Student: How does a binder grip a site that mixes greasy side chains with polar and charged ones, spread over both helices and loops? The target here is a DUF3806 domain-containing protein from Sporichthya, and the design is a 63-residue minibinder.

Target sequence: MRAFTRGLFRQAPSEADTADAMRALAEVFMRGAEGFAWDGADVARLDEVCDQYLIPGQRTMSTRQALSARMGAYVGELLVRNAGGRWVYDEACRSAAVELPSGHRVFPAERVAQRIAVGHHYSVAEFYRATLAGDLLSYPHRQAG

Starting binder: MFSKAEKTKLFHYFGAMAIFIKYQRAARGEEVSDDELVEALKESLDPEELEEFEEFLDSLEEE

Structure prediction before any mutation:
């Protein structure tokens, strides 16, 4: 227990380790949610997953955070594959981000968390489509943290 | 039970989830202790992942 948490803050993971971890989380999401592929054709269903996965009375903080991490990893991997992005470890946020060819960084897991906490104004599908199109001014890019 | 390469992959996998939990809680004004963070991560895992995580934690205590 102490060894695990002590190690988390010793040094930043490499870019390769970050990408490997994010792909693994994305694959866990895909195993738990049928019908998703890597082409981005099914992103509209991500908002439905947010609604269906978090049934009232069963929404723990940890359950929402796990979905956010896994679905966020899936969306980020789509951006890597389809928008020319790459996984990076953002040292200021101490979290994984996708850096786009423009140099702008997005945080898909935070977007999923906003979708769950706030609702349809933070559509995951719209985030993906806007990011793919290069229109990032319509949505928050990251939370303070 | 885990190779060095496997420990590294599991560390980054579970570590990414733990870090996200911590920063999400901090954004809500919630400070979590290291023990609380590990328990929150365990609560988020299905039974198969939880068993793997606990085995992984045990493997780290060997050092």
């Amino acid at each position: 227990m102490r060894a695990f948490t002590r190690g988390l803050f010793r040094q930043a993971p490499s870019e390769a380790d970050t990408a490997d971890a994010m792909r693994a989380l994305a694959e866990v999401f895909m195993r738990g949610a049928e019908g998703f592929a890597w082409d981005g054709a099914d992103v509209a269903r991500l908002d439905e997953v947010c609604d269906q996965y978090l049934i009232p009375g069963q929404r723990t903080m940890s359950t929402r955070q796990a979905l956010s991490a896994r679905m966020g990893a899936y969306v980020g991997e789509l951006l890597v594959r389809n928008a020319g992005g790459r996984w990076v470890y953002d040292e200021a946020c101490r979290s994984a981000a996708v850096e786009l060819p423009s140099g702008h960084r997005v945080f898909p897991a935070e977007r999923v968390a906003q979708r769950i906490a706030v609702g349809h104004h933070y559509s995951v599908a719209e985030f993906y489509r806007a990011t793919l199109a290069g229109d990032l001014l319509s949505y928050p890019h990251r939370q303070a943290g | 039970m885990f190779s060095k390469a496997e420990k590294t992959k599991l560390f980054h996998y579970f570590g990414a989830m733990a870090i996200f939990i911590k920063y999400q809680r901090a954004a809500r004004g919630e400070e979590v202790s290291d023990d609380e963070l590990v328990e929150a991560l365990k609560e988020s895992l299905d039974p198969e992942e939880l068993e793997e995580f606990e085995e992984f934690l045990d493997s780290l205590e060997e050092e």

Tutor: It has to cover the nonpolar surface while leaving polar groups with a partner or with access to water. The binder's first helix supplies much of the interface, its second reaches the target's T60 and S62, and all three contact F4 in the target's N-terminal loop. Every structure and outcome we discuss is a model's prediction, with no experiment behind it. Each variant is compared with the parent sequence, meaning the best design up to that point.

Student: What happens with F14L, F20Y and E43D together?

Tutor: That variant ranks lower, so the parent sequence stays. In the binder's first helix, F14 lies against target F4, and F20 against target Q65, S68, A69, A109 and E110. In the second, E43 hydrogen-bonds to target S62. The edits remove a ring, add a hydroxyl and shorten an acidic side chain. The variant has no reliable placement on the target, and any of the three could be responsible.

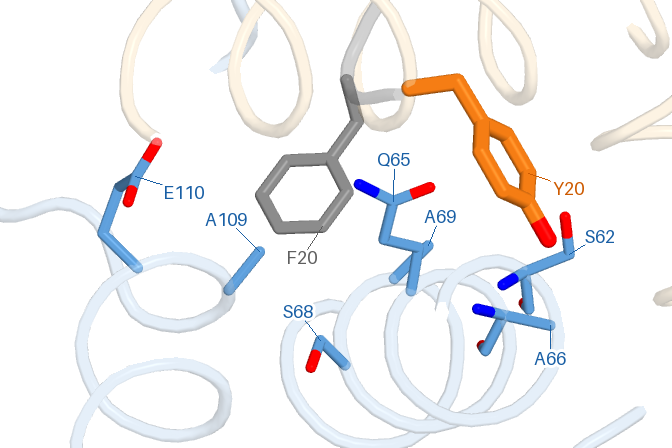
F20Y is overlaid on the parent's pose, with the old side chain gray, the new one orange, and target residues including Q65, A69 and E110 blue. Dashes in these pictures mark polar contacts in a single prediction; the text counts only contacts that most of the models share.

Student: And Y13P?

Tutor: It underperforms badly in silico, and its position on the target is uncertain. Binder Y13, in the first helix, covers a nonpolar patch made of target A24, L25 and V28. Proline lacks both the broad ring and the backbone NH that a helix uses for hydrogen bonding, so it probably harms packing and helix alike.

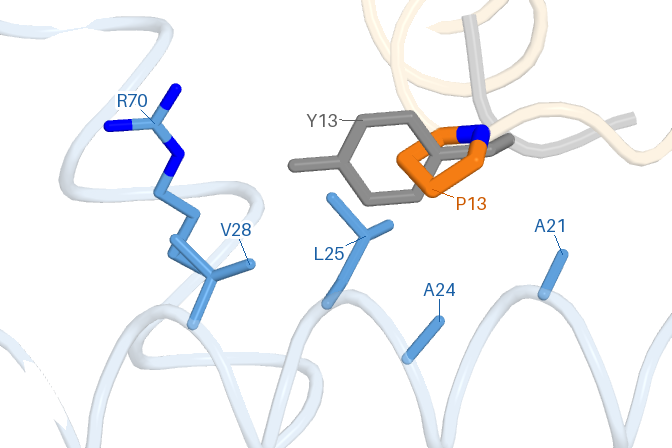
Y13P is superimposed on the parent's pose beside target A24, L25 and V28.

Student: What does M17L do?

Tutor: It ranks far higher and becomes the parent sequence. This first-helix position touches target L25 and A66 both before and after, so the contacts alone don't explain the gain. Leucine is branched and has fewer rotatable bonds than methionine, and it may fill the same hydrophobic space while giving up less freedom.

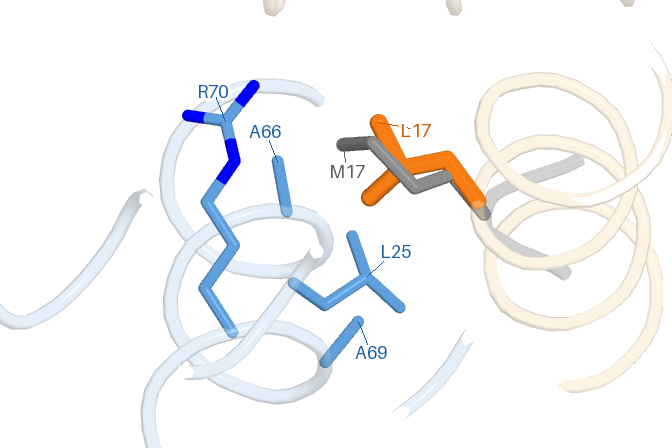
M17L appears among target L25, A66, A69 and R70.

Student: How about Q24T, A40N and L41I?

Tutor: Together they rank far lower. Binder Q24, in the first helix, rests on target Q65 and hydrogen-bonds to target E110. In the second helix, the backbone of A40 bonds to target S62, and L41 meets target F4. Threonine has less reach than glutamine, and all three replacements are less favorable in a helix. Those are only candidate causes, since the edits come together and yield no dependable complex.

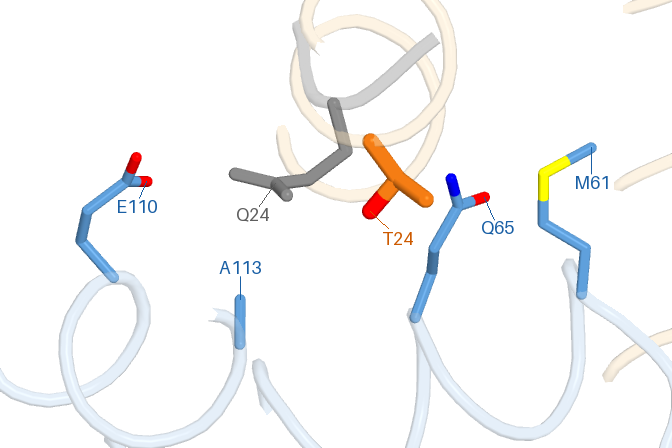
Q24T is laid over the parent's pose near target M61, Q65 and E110.

Student: What comes of G15Q, A16M and V38D?

Tutor: The ranking is essentially unchanged, and the edits aren't kept. Binder G15 and A16, in the first helix, only graze the target. Q15 now contacts target L8 and bonds to its backbone, while M16 reaches target P13, A21 and M22. In the second helix, V38 touches target M1, whereas D38 lies along target A3, F4 and T5, hydrogen-bonding to the latter two. Other contacts shift: binder I19 gains target Y89, but binder A18 loses target F4. The cost of stripping water from the new polar groups may offset their bonds.

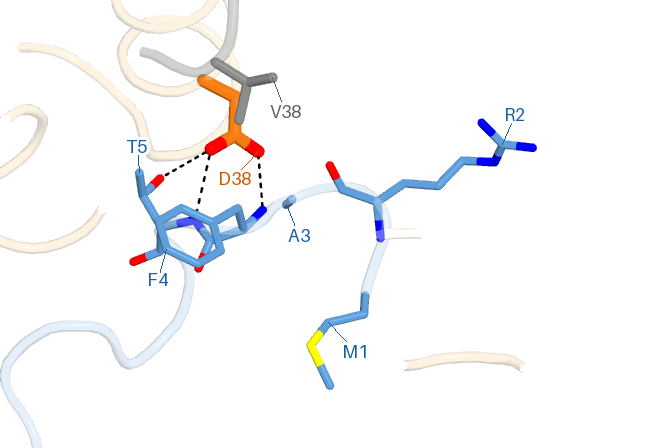
V38D is shown with the target stretch from M1 through T5.

Student: What about E43N alone?

Tutor: This one falls far lower in the ranking. Binder E43 sits against target T60 and S62 and hydrogen-bonds to the serine, while N43 merely brushes target S62 and T63. Elsewhere, binder L17 loses target A66, binder Q24 its bond to target E110, and binder R25 its contact with target M61. Glutamate's reach and charge may help seat this whole side of the interface.

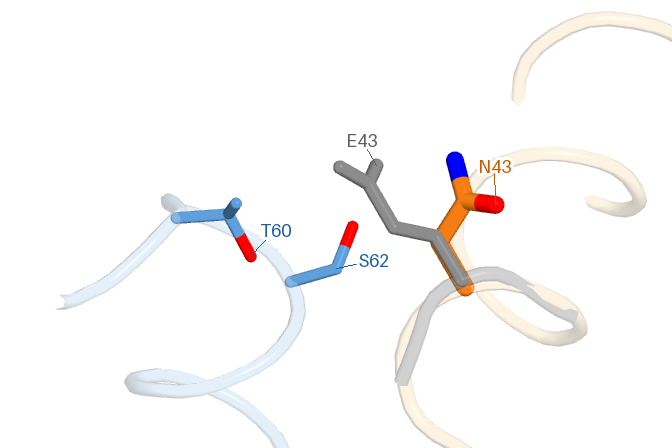
E43N is drawn next to target T60 and S62.

Student: And its neighbor, S44H?

Tutor: It underperforms by a wide margin in silico. Binder S44 is a small second-helix residue tucked against target S62. An imidazole ring may simply be too bulky there, although the variant gives no trustworthy arrangement in which to check for a clash.

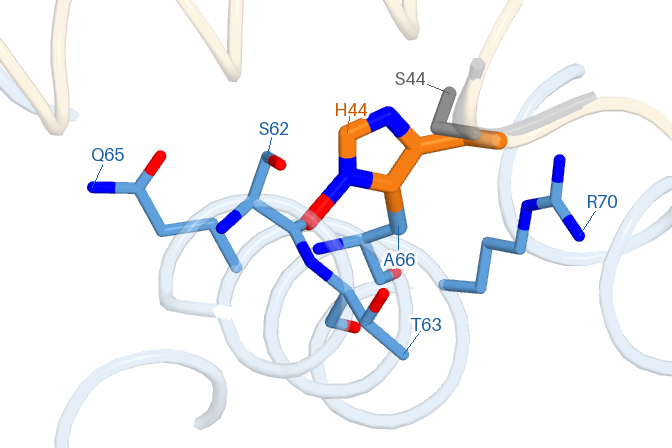
S44H is pictured with target S62, T63 and A66.

Student: How does F11V fare?

Tutor: It ranks far below the parent sequence. In the first helix, the ring of binder F11 lies against F4, G7 and L8 of the target's loop. Valine retains only a glancing contact with target F4. It is hydrophobic too, but apparently too short to span that surface.

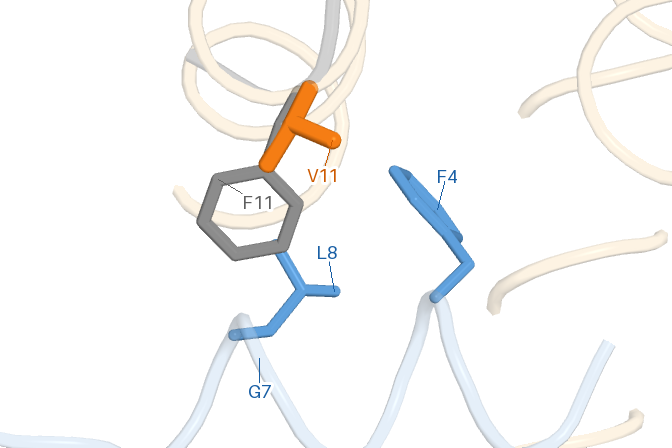
F11V is shown beside target F4, G7 and L8.

Student: Then what about F11L?

Tutor: It also ranks lower, though less severely. Leucine keeps target F4 and G7 but misses L8, and binder I19 loses contact with target F9. Reaching farther than valine seems to recover part of what the aromatic ring provides.

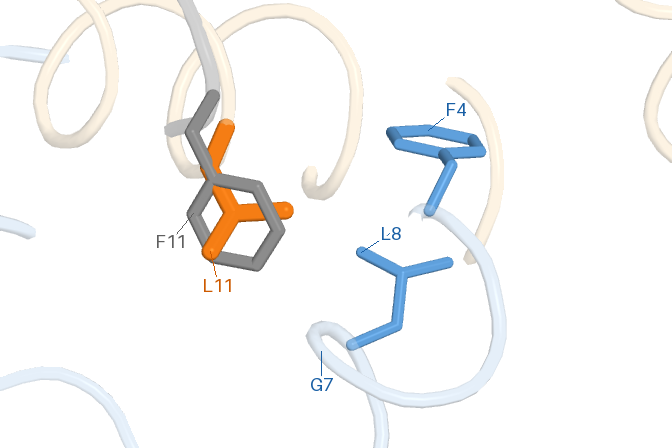
F11L appears with the target loop residues F4, G7 and L8.

Student: What is the result for Y13Q?

Tutor: It strongly underperforms in silico. Of tyrosine's target partners A24, L25 and V28, glutamine holds only V28. Binder H12 picks up target A21, but binder R25 and E43 lose their packing against target Q65 and T60, respectively. Glutamine is comfortable in helices, unlike proline, which suggests that the large ring itself matters on this nonpolar patch.

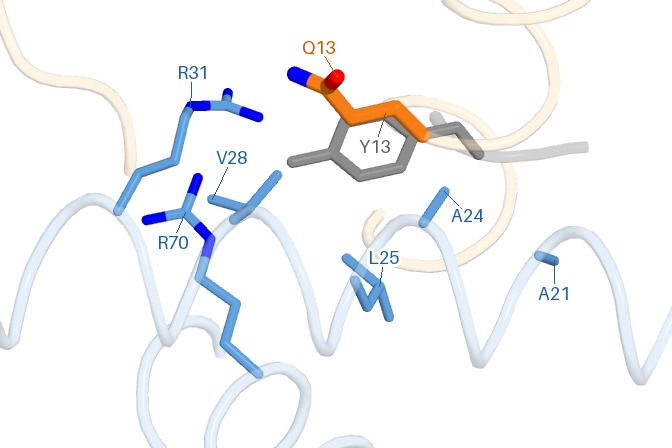
Y13Q is drawn with target residues including A24, L25 and V28.

Student: And F53L?

Tutor: It ranks about level with the parent sequence, which stays as it is. Binder F53, in the third helix, touches target F4, while leucine makes no consistent target contact. Binder I19 also loses target F9, and binder R25 loses target Q65. Several other binder side chains surround target F4, which may make this particular ring dispensable.

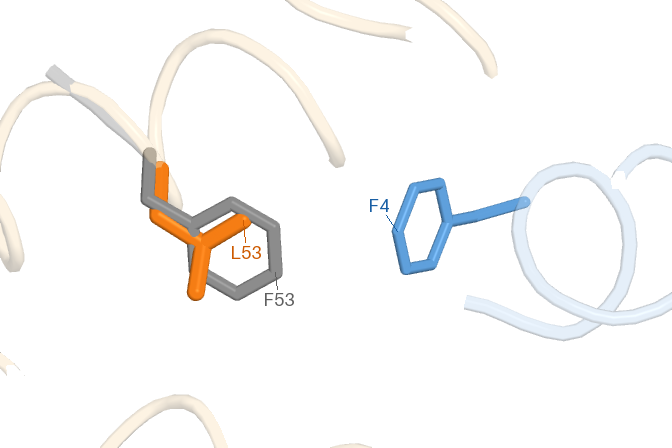
F53L is shown with target F4.

Student: What happens with F11G?

Tutor: The variant ranks far lower and has no convincing placement. Glycine removes the side chain that meets target F4, G7 and L8, and it tends to loosen helices. Taken with valine and leucine, it points to a need for substantial hydrophobic bulk here.

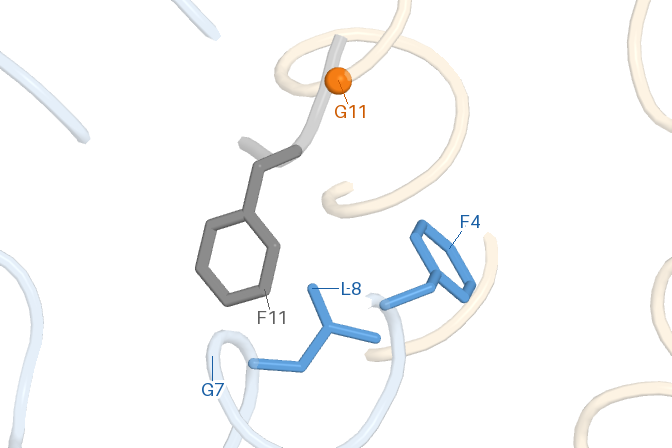
F11G is pictured alongside target F4, G7 and L8.

Student: How does S44A compare?

Tutor: It outperforms the parent sequence in silico and is carried forward with M17L. Alanine touches target S62 just as serine does, so no new contact accounts for this. It favors helices and has no hydroxyl to desolvate, and either property could help. Given the histidine result, this looks like a tight spot suited to a small side chain.

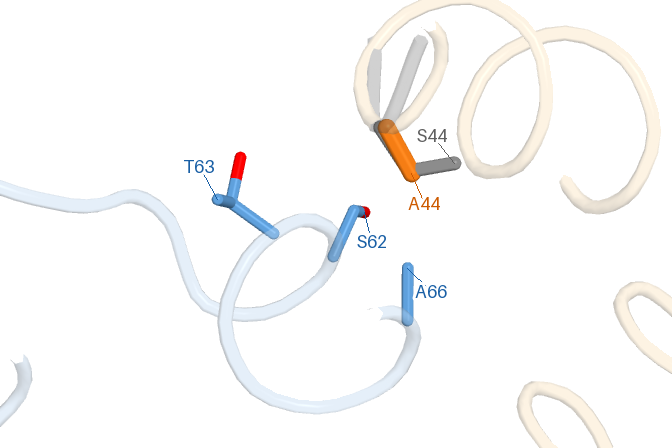
S44A appears near target S62, T63 and A66.

Student: What about I21S, V38T and A40G?

Tutor: That combination ranks much lower, with no reliable complex to inspect. In the starting design, binder I21 in the first helix contacts target Q65, binder V38 contacts target M1, and the backbone of binder A40 bonds to target S62. Serine and threonine make two nonpolar positions more polar, and glycine may destabilize the second helix. Their effects can't be separated.

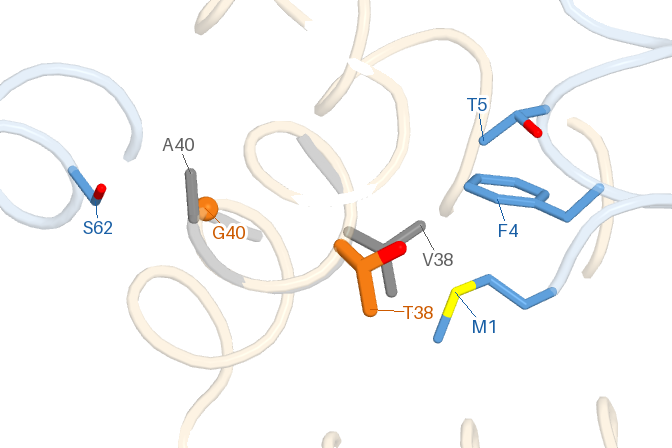
V38T and A40G are overlaid on the parent's pose with target M1, F4, T5 and S62.

Student: And A16M, A27R and E55K?

Tutor: This variant ranks higher, and all three edits join the parent sequence. Binder A16 only skims target M22 and L25, whereas M16 nestles among target F9, P13, T18, M22 and Y89. Also in the first helix, R27 forms a salt bridge with target E110, where alanine has no lasting contact. Binder position 55, in the third helix, has none before or after. Binder F11 and H12 gain target F9 as binder K22 loses it; F11 also gives up target G7, and H12 its bond to target D17. Filling a largely hydrophobic pocket and pairing charges are both plausible benefits, but neither is isolated, and A16M also appears in the earlier combination that ranks level.

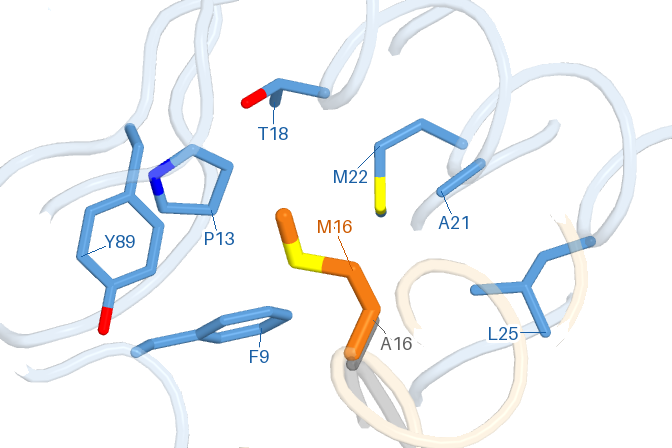
A16M is shown among target F9, P13, T18, M22 and Y89.

Student: What does F20P do?

Tutor: It underperforms heavily in silico, leaving the binding pose unresolved. Binder F20 spreads across target Q65, S68, A69 and A109. Proline would give up much of that coverage and probably distort the first helix, so the loss can't be assigned to the missing aromatic ring alone.

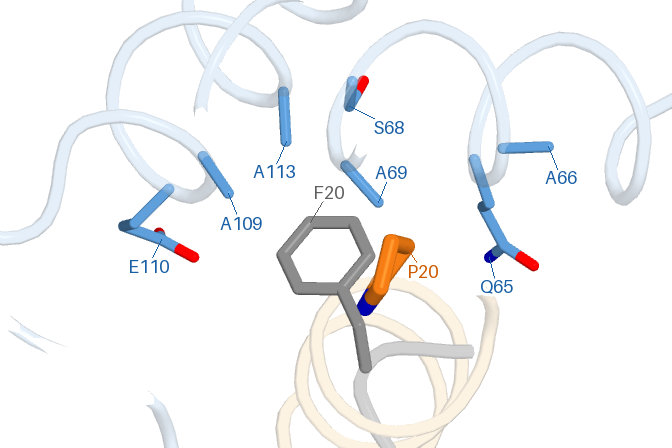
F20P is superimposed on the parent's pose near target Q65, S68, A69 and A109.

Student: Which design is best overall?

Tutor: The one carrying A16M, M17L, A27R, S44A and E55K. It ranks far higher than the start, and its interface is predicted with confidence.

Final binder: MFSKAEKTKLFHYFGMLAIFIKYQRARRGEEVSDDELVEALKEALDPEELEEFEKFLDSLEEE

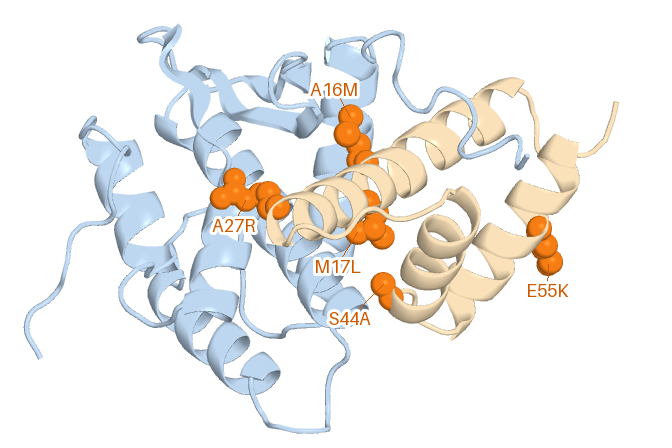
The whole final complex shows the target in pale blue and the binder in pale orange, with side chains that differ from the start as orange spheres.

Student: So what does this target want from a binder?

Tutor: The predictions favor an unbroken first helix with a hydrophobic face. Single edits support aromatic F11 against the target's F4 and L8, aromatic Y13 over target A24, L25 and V28, and leucine at binder position 17 beside target A66. Near target S62, they favor the long, acidic E43 and a small alanine at binder position 44.

With less certainty, because the evidence involves grouped edits or proline, they favor binder M16 in the pocket by target M22, binder F20 over target A69, and binder Q24 and R27 as polar partners for target E110. Hydrophobic residues from all three helices gather around target F4, although binder position 53 tolerates leucine.

The changes to avoid are proline in the first helix, smaller side chains at binder positions 11, 13 and 43, and bulk at 44. Extra contacts alone don't guarantee better predicted binding; a side chain's size and chemistry need to suit its patch of the target.